User: The target is a bacterial DUF2795 domain-containing protein, and the binder is an 89-residue minibinder.
Target sequence: MHGGKTTEKTPAGAEVASVLHPAGAPADTVGIQRLLGAIEYPVDRDALVMKALSGGAARGLVDVLRRLPDRWYTSPADVNRAIGDIE
Starting binder, the first working design: MSPEEIRKKFFELFDDLYEAEMRVMGESGKPLSPETNRQVKIVKDQLLELLEPEDGNYSEKILEEIRKQVKRLKKLLEEELKRNLAEQQ

Computed backbone of the complex, before any changes:
């Protein structure tokens, strides 16, 4: 399902394939990349959680962000690396 | 005010405090002192607890209490910035 004129997320399978985790996080993964791209860095864990809540992120995403190390993050890559480490 | 408006005000207070933290650390070039960081974290945690439940306890009374705490912390942050900049002279 998609809306609007930017349909890059609808091309076959890439959206699902980018989230190959058995723990049901596929929609949350797409939401987090949009969130991380909109943030001004550096950002700390609490601000990540707050910005996710403000944007209406699913509870699973909020819970993942709450488990991140309580430190400052310098880039989307830094956050993604930390998320991968706590799985 | 409506629950949605109160919830929006809580987000604004968090952002306000966060921006003040960022300004102090960015302009002074060092992290917040441990005591200042601890006090700021207490209020940030309170805000997150208020906002995480979808049916959170949103009242104008609680909003005013948090607004007072944010105002106090912003003053502490400004004083820390002034001290830090004076030490760099």
Structures and binding effects alike are computed predictions here, not measurements. The first step pairs p.Phe14Lys with p.Leu47Phe. How does it fare?

Model: In the binder's first helix, Phe14 sits against the target's Asp46, Ala47 and Met50. Leu47, in the second helix, has no steady contact with the target. The double variant is much less likely to bind, by the model, so the working design stays as it is. Neither new side chain is placed with confidence, leaving no new contacts to read. A plausible reason is that lysine gives up the aromatic surface that Phe14 offers Met50, though the pairing hides each edit's share.

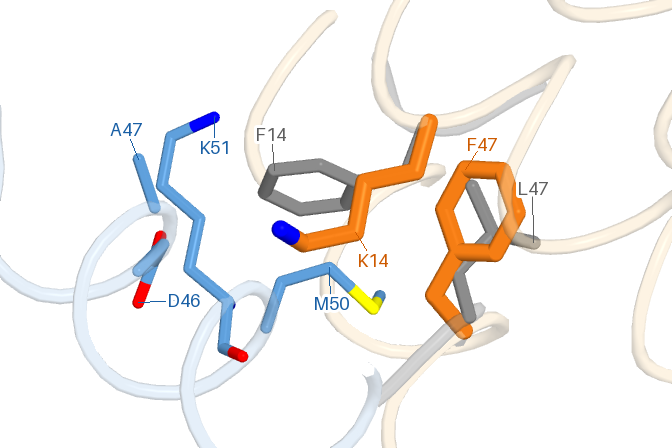
Edits p.Phe14Lys and p.Leu47Phe laid onto the earlier design's pose, with old side chains gray, new ones orange, and target residues Asp46, Ala47, Met50 and Lys51 blue. The close-ups each come from a single predicted structure, whose polar contacts are dashed; the text goes by what most predictions agree on, which may be fewer bonds.

User: Next come p.Leu48Val and p.Leu51Ala, both in the second helix. What do they change?

Model: Leu48 touches the target's Asp46, Val49 and Met50, and Leu51 also rests on Met50. Trimming both is predicted to boost binding, and the pair is carried forward. Val48 keeps Asp46 and Met50 but loses Val49, while Ala51 still reaches Met50. Binder Glu21 now lies against the target's Trp72 and is no longer close to the like-charged Asp44. Smaller side chains may simply fit better beside Met50, but the two edits can't be separated.

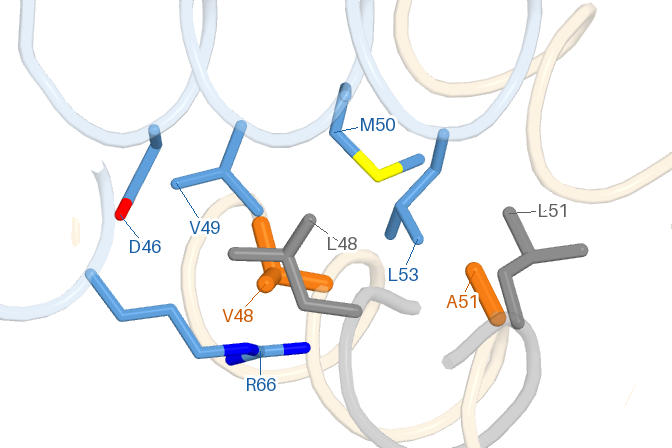
Edits p.Leu48Val and p.Leu51Ala, with target residues Asp46, Val49, Met50, Leu53 and Arg66.

User: From that updated design, the next step combines p.Phe14Lys with p.Glu21Arg. What happens?

Model: Phe14 still covers Asp46, Ala47 and Met50 on the target, and Glu21 lies against Trp72. With both replaced, the modelled interface deteriorates badly, and the working design is unchanged. The model finds no reliable placement for either new residue. Lysine's charge could pair with Asp46, yet it probably can't replace phenylalanine's nonpolar contact with Met50. How much Arg21 contributes is unknown.

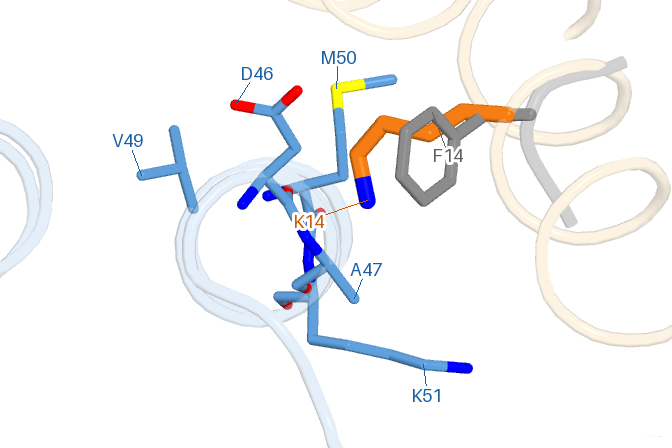
Edit p.Phe14Lys laid onto the earlier design's pose, with target residues Asp46, Ala47, Val49, Met50 and Lys51.

User: Now p.Tyr18Asn and p.Glu21Gln, one helical turn apart. What does Tyr18 do beforehand?

Model: Its side chain hydrogen-bonds to the backbone of the target's Pro42 and lies against Ala47 and Trp72. Glu21 also contacts Trp72. Replacing both is expected to enhance affinity, so this version becomes the working design. The contacts alone don't explain that: Asn18 only grazes Asp44 and Ala47, Gln21 keeps Trp72, and binder Lys41 loses its salt bridge with Asp46. One possible benefit is the removal of Glu21's negative charge near an acidic part of the target.

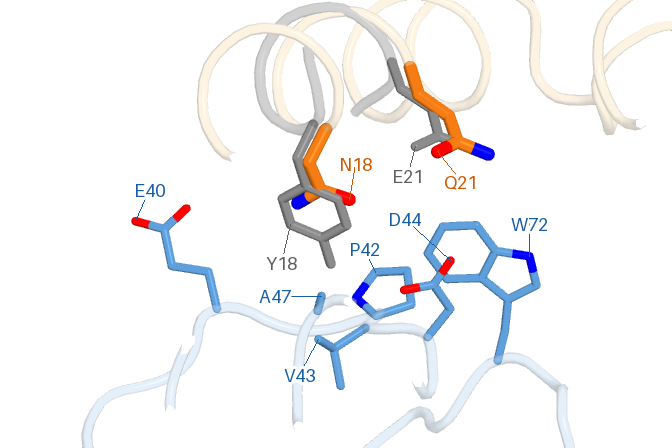
Edits p.Tyr18Asn and p.Glu21Gln, with target residues Glu40, Pro42, Val43, Asp44, Ala47 and Trp72.

User: What about p.Phe10Tyr together with p.Lys44Ile?

Model: Phe10 makes only slight contact with the target's Met50. Lys44, in the second helix, forms a salt bridge with Asp44 and also lies against Asp46. The step is predicted to destabilize the complex strongly, and it is dropped. Tyr10 still only brushes Met50. Ile44 keeps its contact with Asp46 but can't form the salt bridge, even though Lys41 regains one with Asp46. Losing a positive charge between two target aspartates is a likely cost, with the caveat that Phe10 changes too.

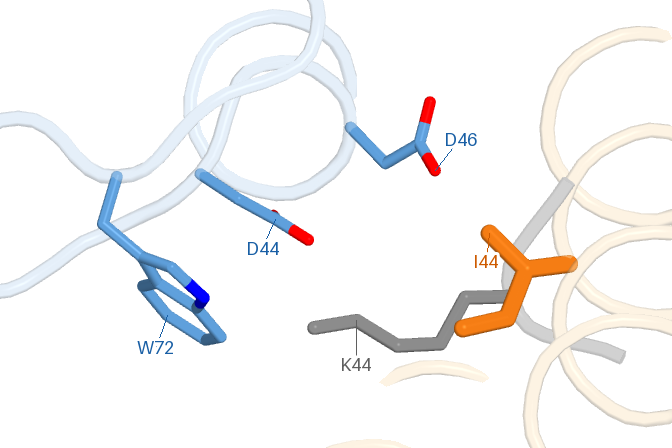
Edit p.Lys44Ile, with target residues Asp44, Asp46 and Trp72.

User: Then p.Phe10Ala with p.Met25Ile. Where does Met25 sit?

Model: It is in the first helix, against the target's Trp72, while Phe10 lightly touches Met50. By the model, this variant is less likely to bind, so neither edit is kept. Ala10 still grazes Met50, but Ile25 has no steady contact with the target. The shorter reach of isoleucine may leave Trp72 less covered, although the alanine could also contribute.

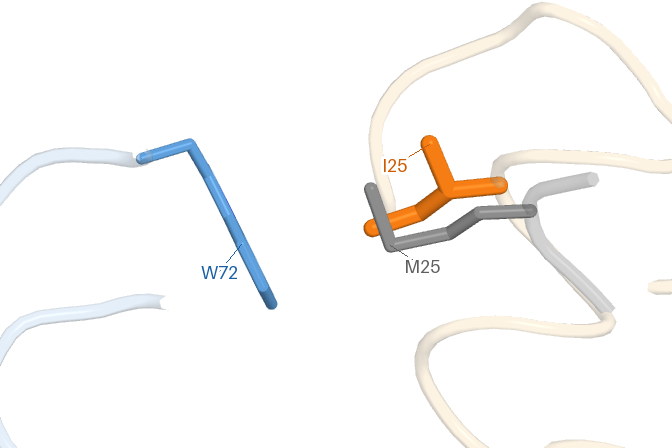
Edit p.Met25Ile, with target residue Trp72.

User: The next step joins p.Phe11Leu and p.Glu52Trp. What is at stake at each position?

Model: Phe11 contacts the target's Met50, Leu53 and Ser54. Glu52, in the loop after the second helix, touches Leu53 and forms a salt bridge with Arg66. Together the edits are expected to reduce affinity sharply, and the working design stands. Leu11 keeps only Ser54. Trp52 moves onto Arg59 and Val62, and binder Glu49 takes up a salt bridge with Arg66. Leucine's smaller, non-aromatic side chain may account for the lost contacts at position 11, but the tryptophan's effect can't be split off.

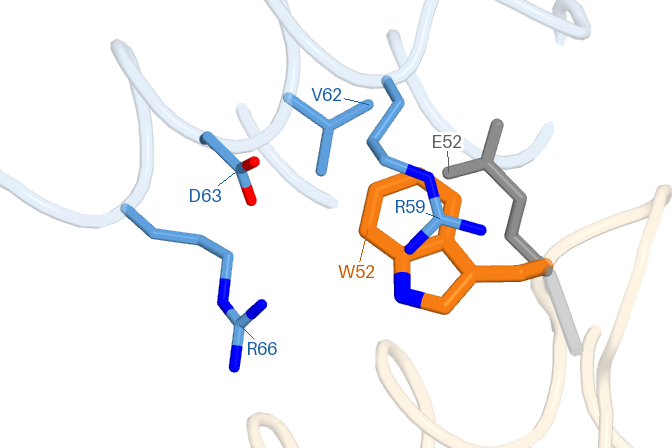
Edit p.Glu52Trp, with the old binder laid onto the new pose and target residues Arg59, Val62, Asp63 and Arg66.

User: Here is position 52 by itself: p.Glu52His. Does it matter?

Model: Glu52 starts with the same contact to the target's Leu53 and the same salt bridge to Arg66. Predicted binding is about the same after the swap, so the edit isn't adopted. His52 only skims Leu53, Val62, Asp63 and Arg66. Meanwhile, binder Glu49 pairs with Arg66, and Glu54 pairs with Arg59. Those neighboring acids probably make up for the charge lost at 52.

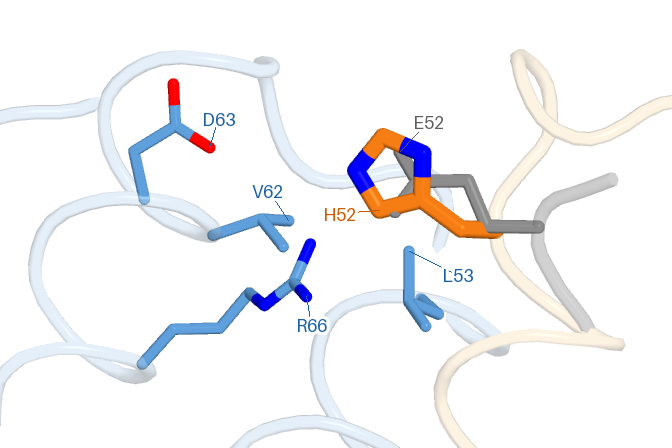
Edit p.Glu52His, with target residues Leu53, Val62, Asp63 and Arg66.

User: Back in the second helix, what do p.Lys44His and p.Val48Trp do as a pair?

Model: Lys44 holds its salt bridge with the target's Asp44 and lies against Asp46. Val48 touches Asp46, Val49 and Met50. Changing both is predicted to diminish binding severely, and the working design carries on without them. The model commits to no position for either new side chain. Tryptophan is far bulkier than valine and may not fit there, but the loss of Lys44 is an equally open explanation.

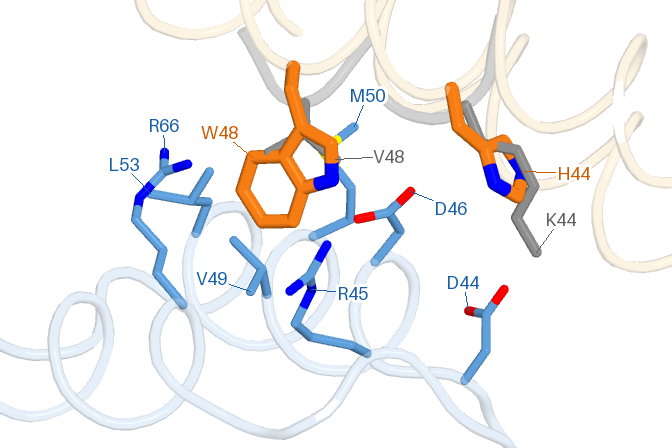
Edits p.Val48Trp and p.Lys44His laid onto the earlier design's pose, with target residues Asp44, Arg45, Asp46, Val49, Met50, Leu53 and Arg66.

User: A single edit next: p.Asp45Ser. What is Asp45 doing?

Model: Its backbone hydrogen-bonds to the target's Asp46, while its acidic side chain sits close to that same aspartate, like charge against like. With serine, the modelled interface improves, and the edit joins the working design. The backbone hydrogen bond remains and the charge clash is gone. Relief of that repulsion is the likely reason, and here no second edit clouds the reading.

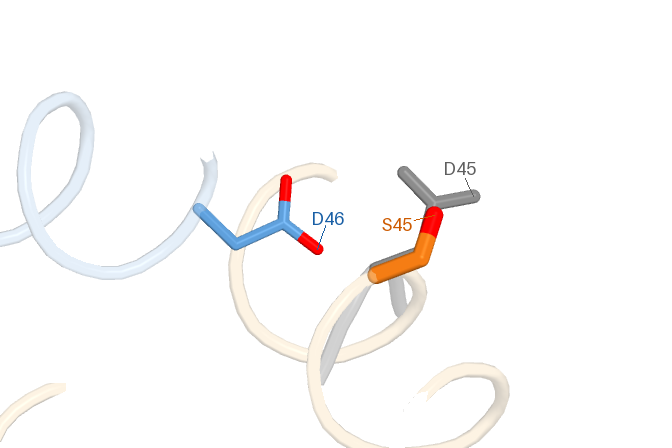
Edit p.Asp45Ser, with target residue Asp46.

User: Three edits come together now: p.Asn18Tyr, p.Gln21Met and p.Val48Leu. How do they do?

Model: Before the step, Asn18 barely meets the target's Ala47, Gln21 lies on Trp72, and Val48 touches Asp46, Val49 and Met50. The triple variant is much less likely to bind, by the model, and is set aside. Its direct contacts look sound: Tyr18 reaches Ala47 and Trp72, Met21 keeps Trp72, and Leu48 keeps all three of its partners. Losses appear elsewhere, as binder Met22 leaves Pro42, Ser45 loses its backbone hydrogen bond to Asp46, and Ala51 leaves Met50. Perhaps the larger side chains disturb the fit, but the contacts don't show which edit is responsible.

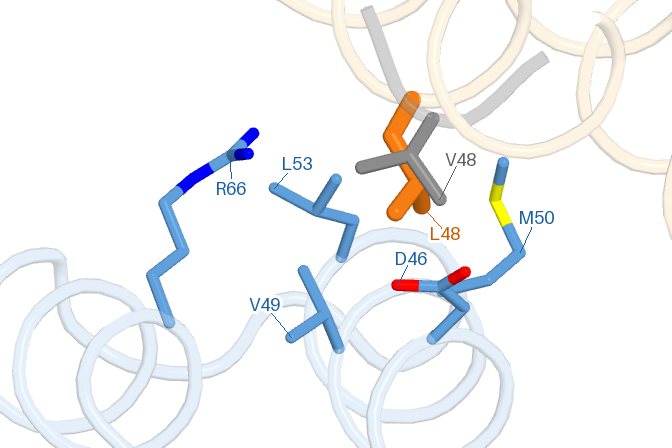
Edit p.Val48Leu, with target residues Asp46, Val49, Met50, Leu53 and Arg66.

User: And p.Phe10Glu with p.Lys41Tyr?

Model: Phe10 has its slight contact with Met50, and Lys41 forms a salt bridge with the target's Asp70. This pair is predicted to destabilize the complex by a wide margin, so Phe10 and Lys41 stay. Glu10 still only grazes Met50, while Tyr41 loosely touches Asp44, Asp46, Asp70 and Trp72. Tyrosine can't supply the positive charge that suits these aspartates, which may explain part of the drop; the new acid at position 10 may add to it.

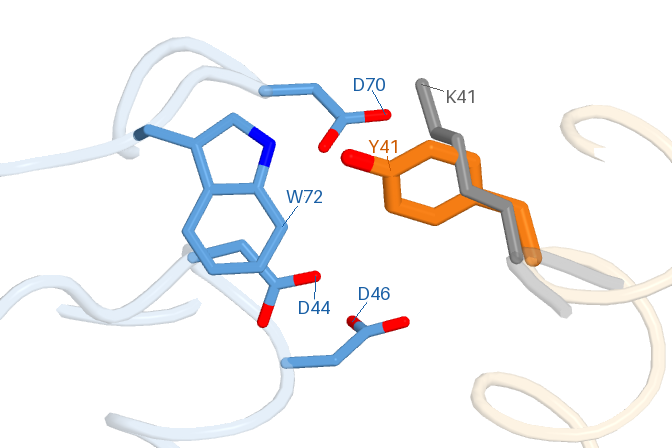
Edit p.Lys41Tyr, with target residues Asp44, Asp46, Asp70 and Trp72.

User: Another triple: p.Met22Lys, p.Glu52Thr and p.Lys68Arg. What do the old residues touch?

Model: Met22 lies against the target's Pro42 and Trp72. Glu52 contacts Leu53 and forms salt bridges with Arg59 and Arg66. Lys68, in the third helix, has no steady target contact. The combination is predicted to stabilize the complex, and all three edits are carried forward. Lys22 keeps Pro42 and Trp72, and its side chain adds hydrogen bonds to the backbone of Glu40 and Pro42. Thr52 hydrogen-bonds to Arg66, Glu54 pairs with Arg59, and Arg68 still touches nothing steadily. Binder Glu19 does end up near the like-charged Glu40. Lys22's added polar contacts are the most visible gain, though no variant isolates them.

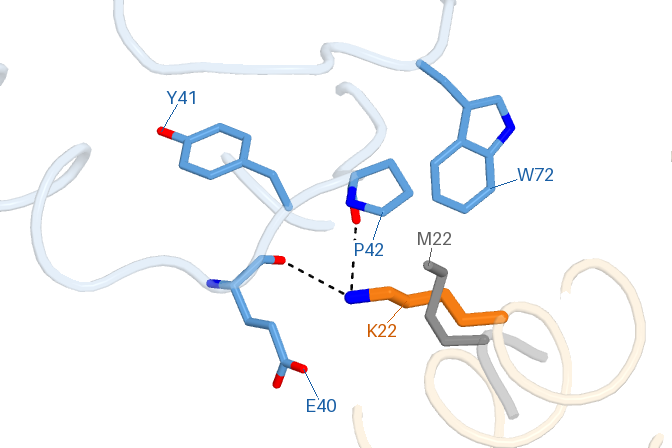
Edit p.Met22Lys, with target residues Glu40, Tyr41, Pro42 and Trp72.

User: Position 14 returns, this time alone: p.Phe14Thr. What follows?

Model: Phe14 is still in contact with the target's Asp46, Ala47 and Met50. The swap is expected to reduce affinity greatly, so phenylalanine remains. Thr14 touches only Met50. Binder Asp15 gains a salt bridge with Lys51, but Lys22 loses its hydrogen bond to the backbone of Pro42. Threonine is probably too small to cover the surface that phenylalanine does, and this time the effect belongs to position 14 alone.

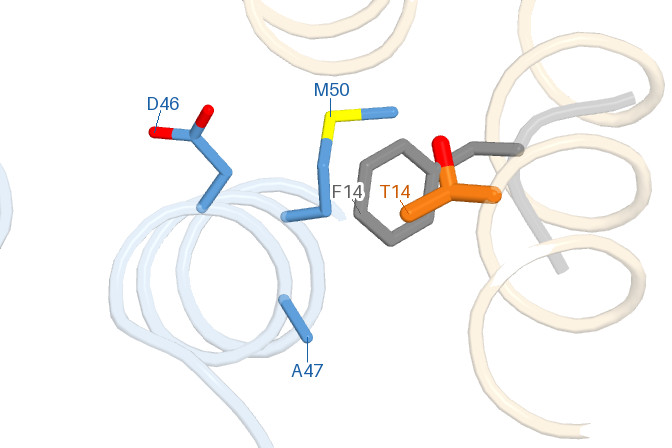
Edit p.Phe14Thr, with target residues Asp46, Ala47 and Met50.

User: What comes of p.Phe11Tyr, p.Lys22Trp and p.Lys44Met together?

Model: Phe11 covers the target's Met50, Leu53 and Ser54. Lys22 hydrogen-bonds to the backbone of Glu40 and Pro42 and lies on Pro42 and Trp72, and Lys44 pairs with Asp44. The modelled interface deteriorates markedly, and none of the three is retained. Tyr11 actually keeps its contacts and adds a side-chain hydrogen bond to the backbone of Leu53. Trp22 keeps only Pro42 and Trp72, while Met44 just grazes Asp46. The binder's pose also shifts, and Gln21 and Met25 both leave Trp72. Losing two lysines beside an acidic surface may be the main cost, but the shares can't be assigned.

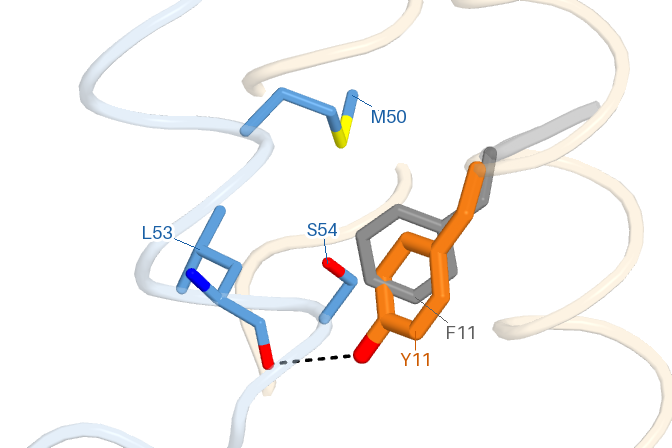
Edit p.Phe11Tyr, with target residues Met50, Leu53 and Ser54.

User: And p.Phe11Lys with p.Phe14Leu?

Model: These two phenylalanines span the target's helix, Phe11 on Met50, Leu53 and Ser54, and Phe14 on Asp46, Ala47 and Met50. Replacing both is predicted to diminish binding drastically, so the working design keeps them. Neither new side chain gets a trustworthy position. Two aromatic surfaces disappear at once, and a charge arrives near Met50 and Leu53, which plausibly explains the result without dividing the blame.

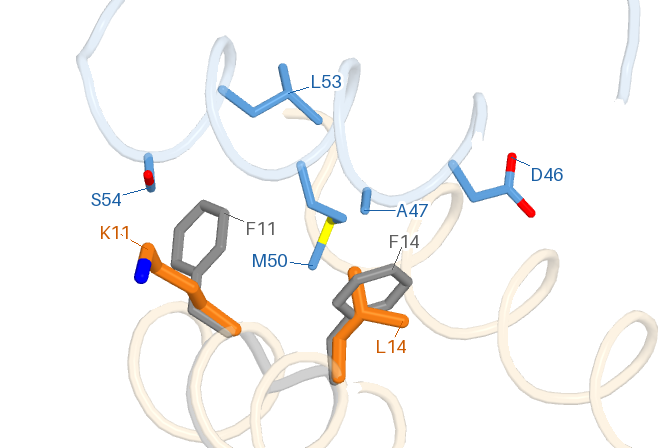
Edits p.Phe11Lys and p.Phe14Leu laid onto the earlier design's pose, with target residues Asp46, Ala47, Met50, Leu53 and Ser54.

User: So which design ends up as the best?

Model: It is the working design from the step with Lys22, Thr52 and Arg68, which also carries Asn18, Gln21, Ser45, Val48 and Ala51. By the model, it is much more likely to bind than the starting binder, and its predicted interface is confident.
Final binder: MSPEEIRKKFFELFDDLNEAQKRVMGESGKPLSPETNRQVKIVKSQLVELATPEDGNYSEKILEEIRRQVKRLKKLLEEELKRNLAEQQ

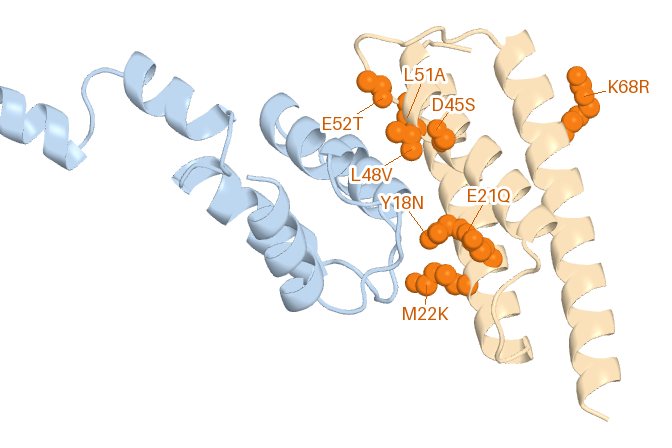
The whole final complex, target pale blue and binder pale orange, with the side chains that differ from the start as orange spheres.

User: What does this target want from a binder, then?

Model: The predictions favor an aromatic, nonpolar core. Phe14 has the firmest case, since threonine alone costs a great deal there. Phe11 looks similar, but each of its replacements arrives with other edits. Around Met50, they favor compact residues at 48 and 51, again judged only in combination.

At the acidic rim, they favor lysines: Lys41 for Asp70, Lys44 for Asp44, and Lys22 for the backbone of Glu40 and Pro42. Every loss of Lys41 or Lys44 goes with a large predicted drop, always alongside another change. Met25 appears useful against Trp72, with the same doubt.

Avoid acids facing the target's aspartates; p.Asp45Ser is the clean example. Near Arg59 and Arg66, binder acids such as Glu49 and Glu54 are well matched, while position 52 tolerates histidine with little predicted change. More contact isn't always better, either: Asn18 touches less than Tyr18, yet sits in the favored design.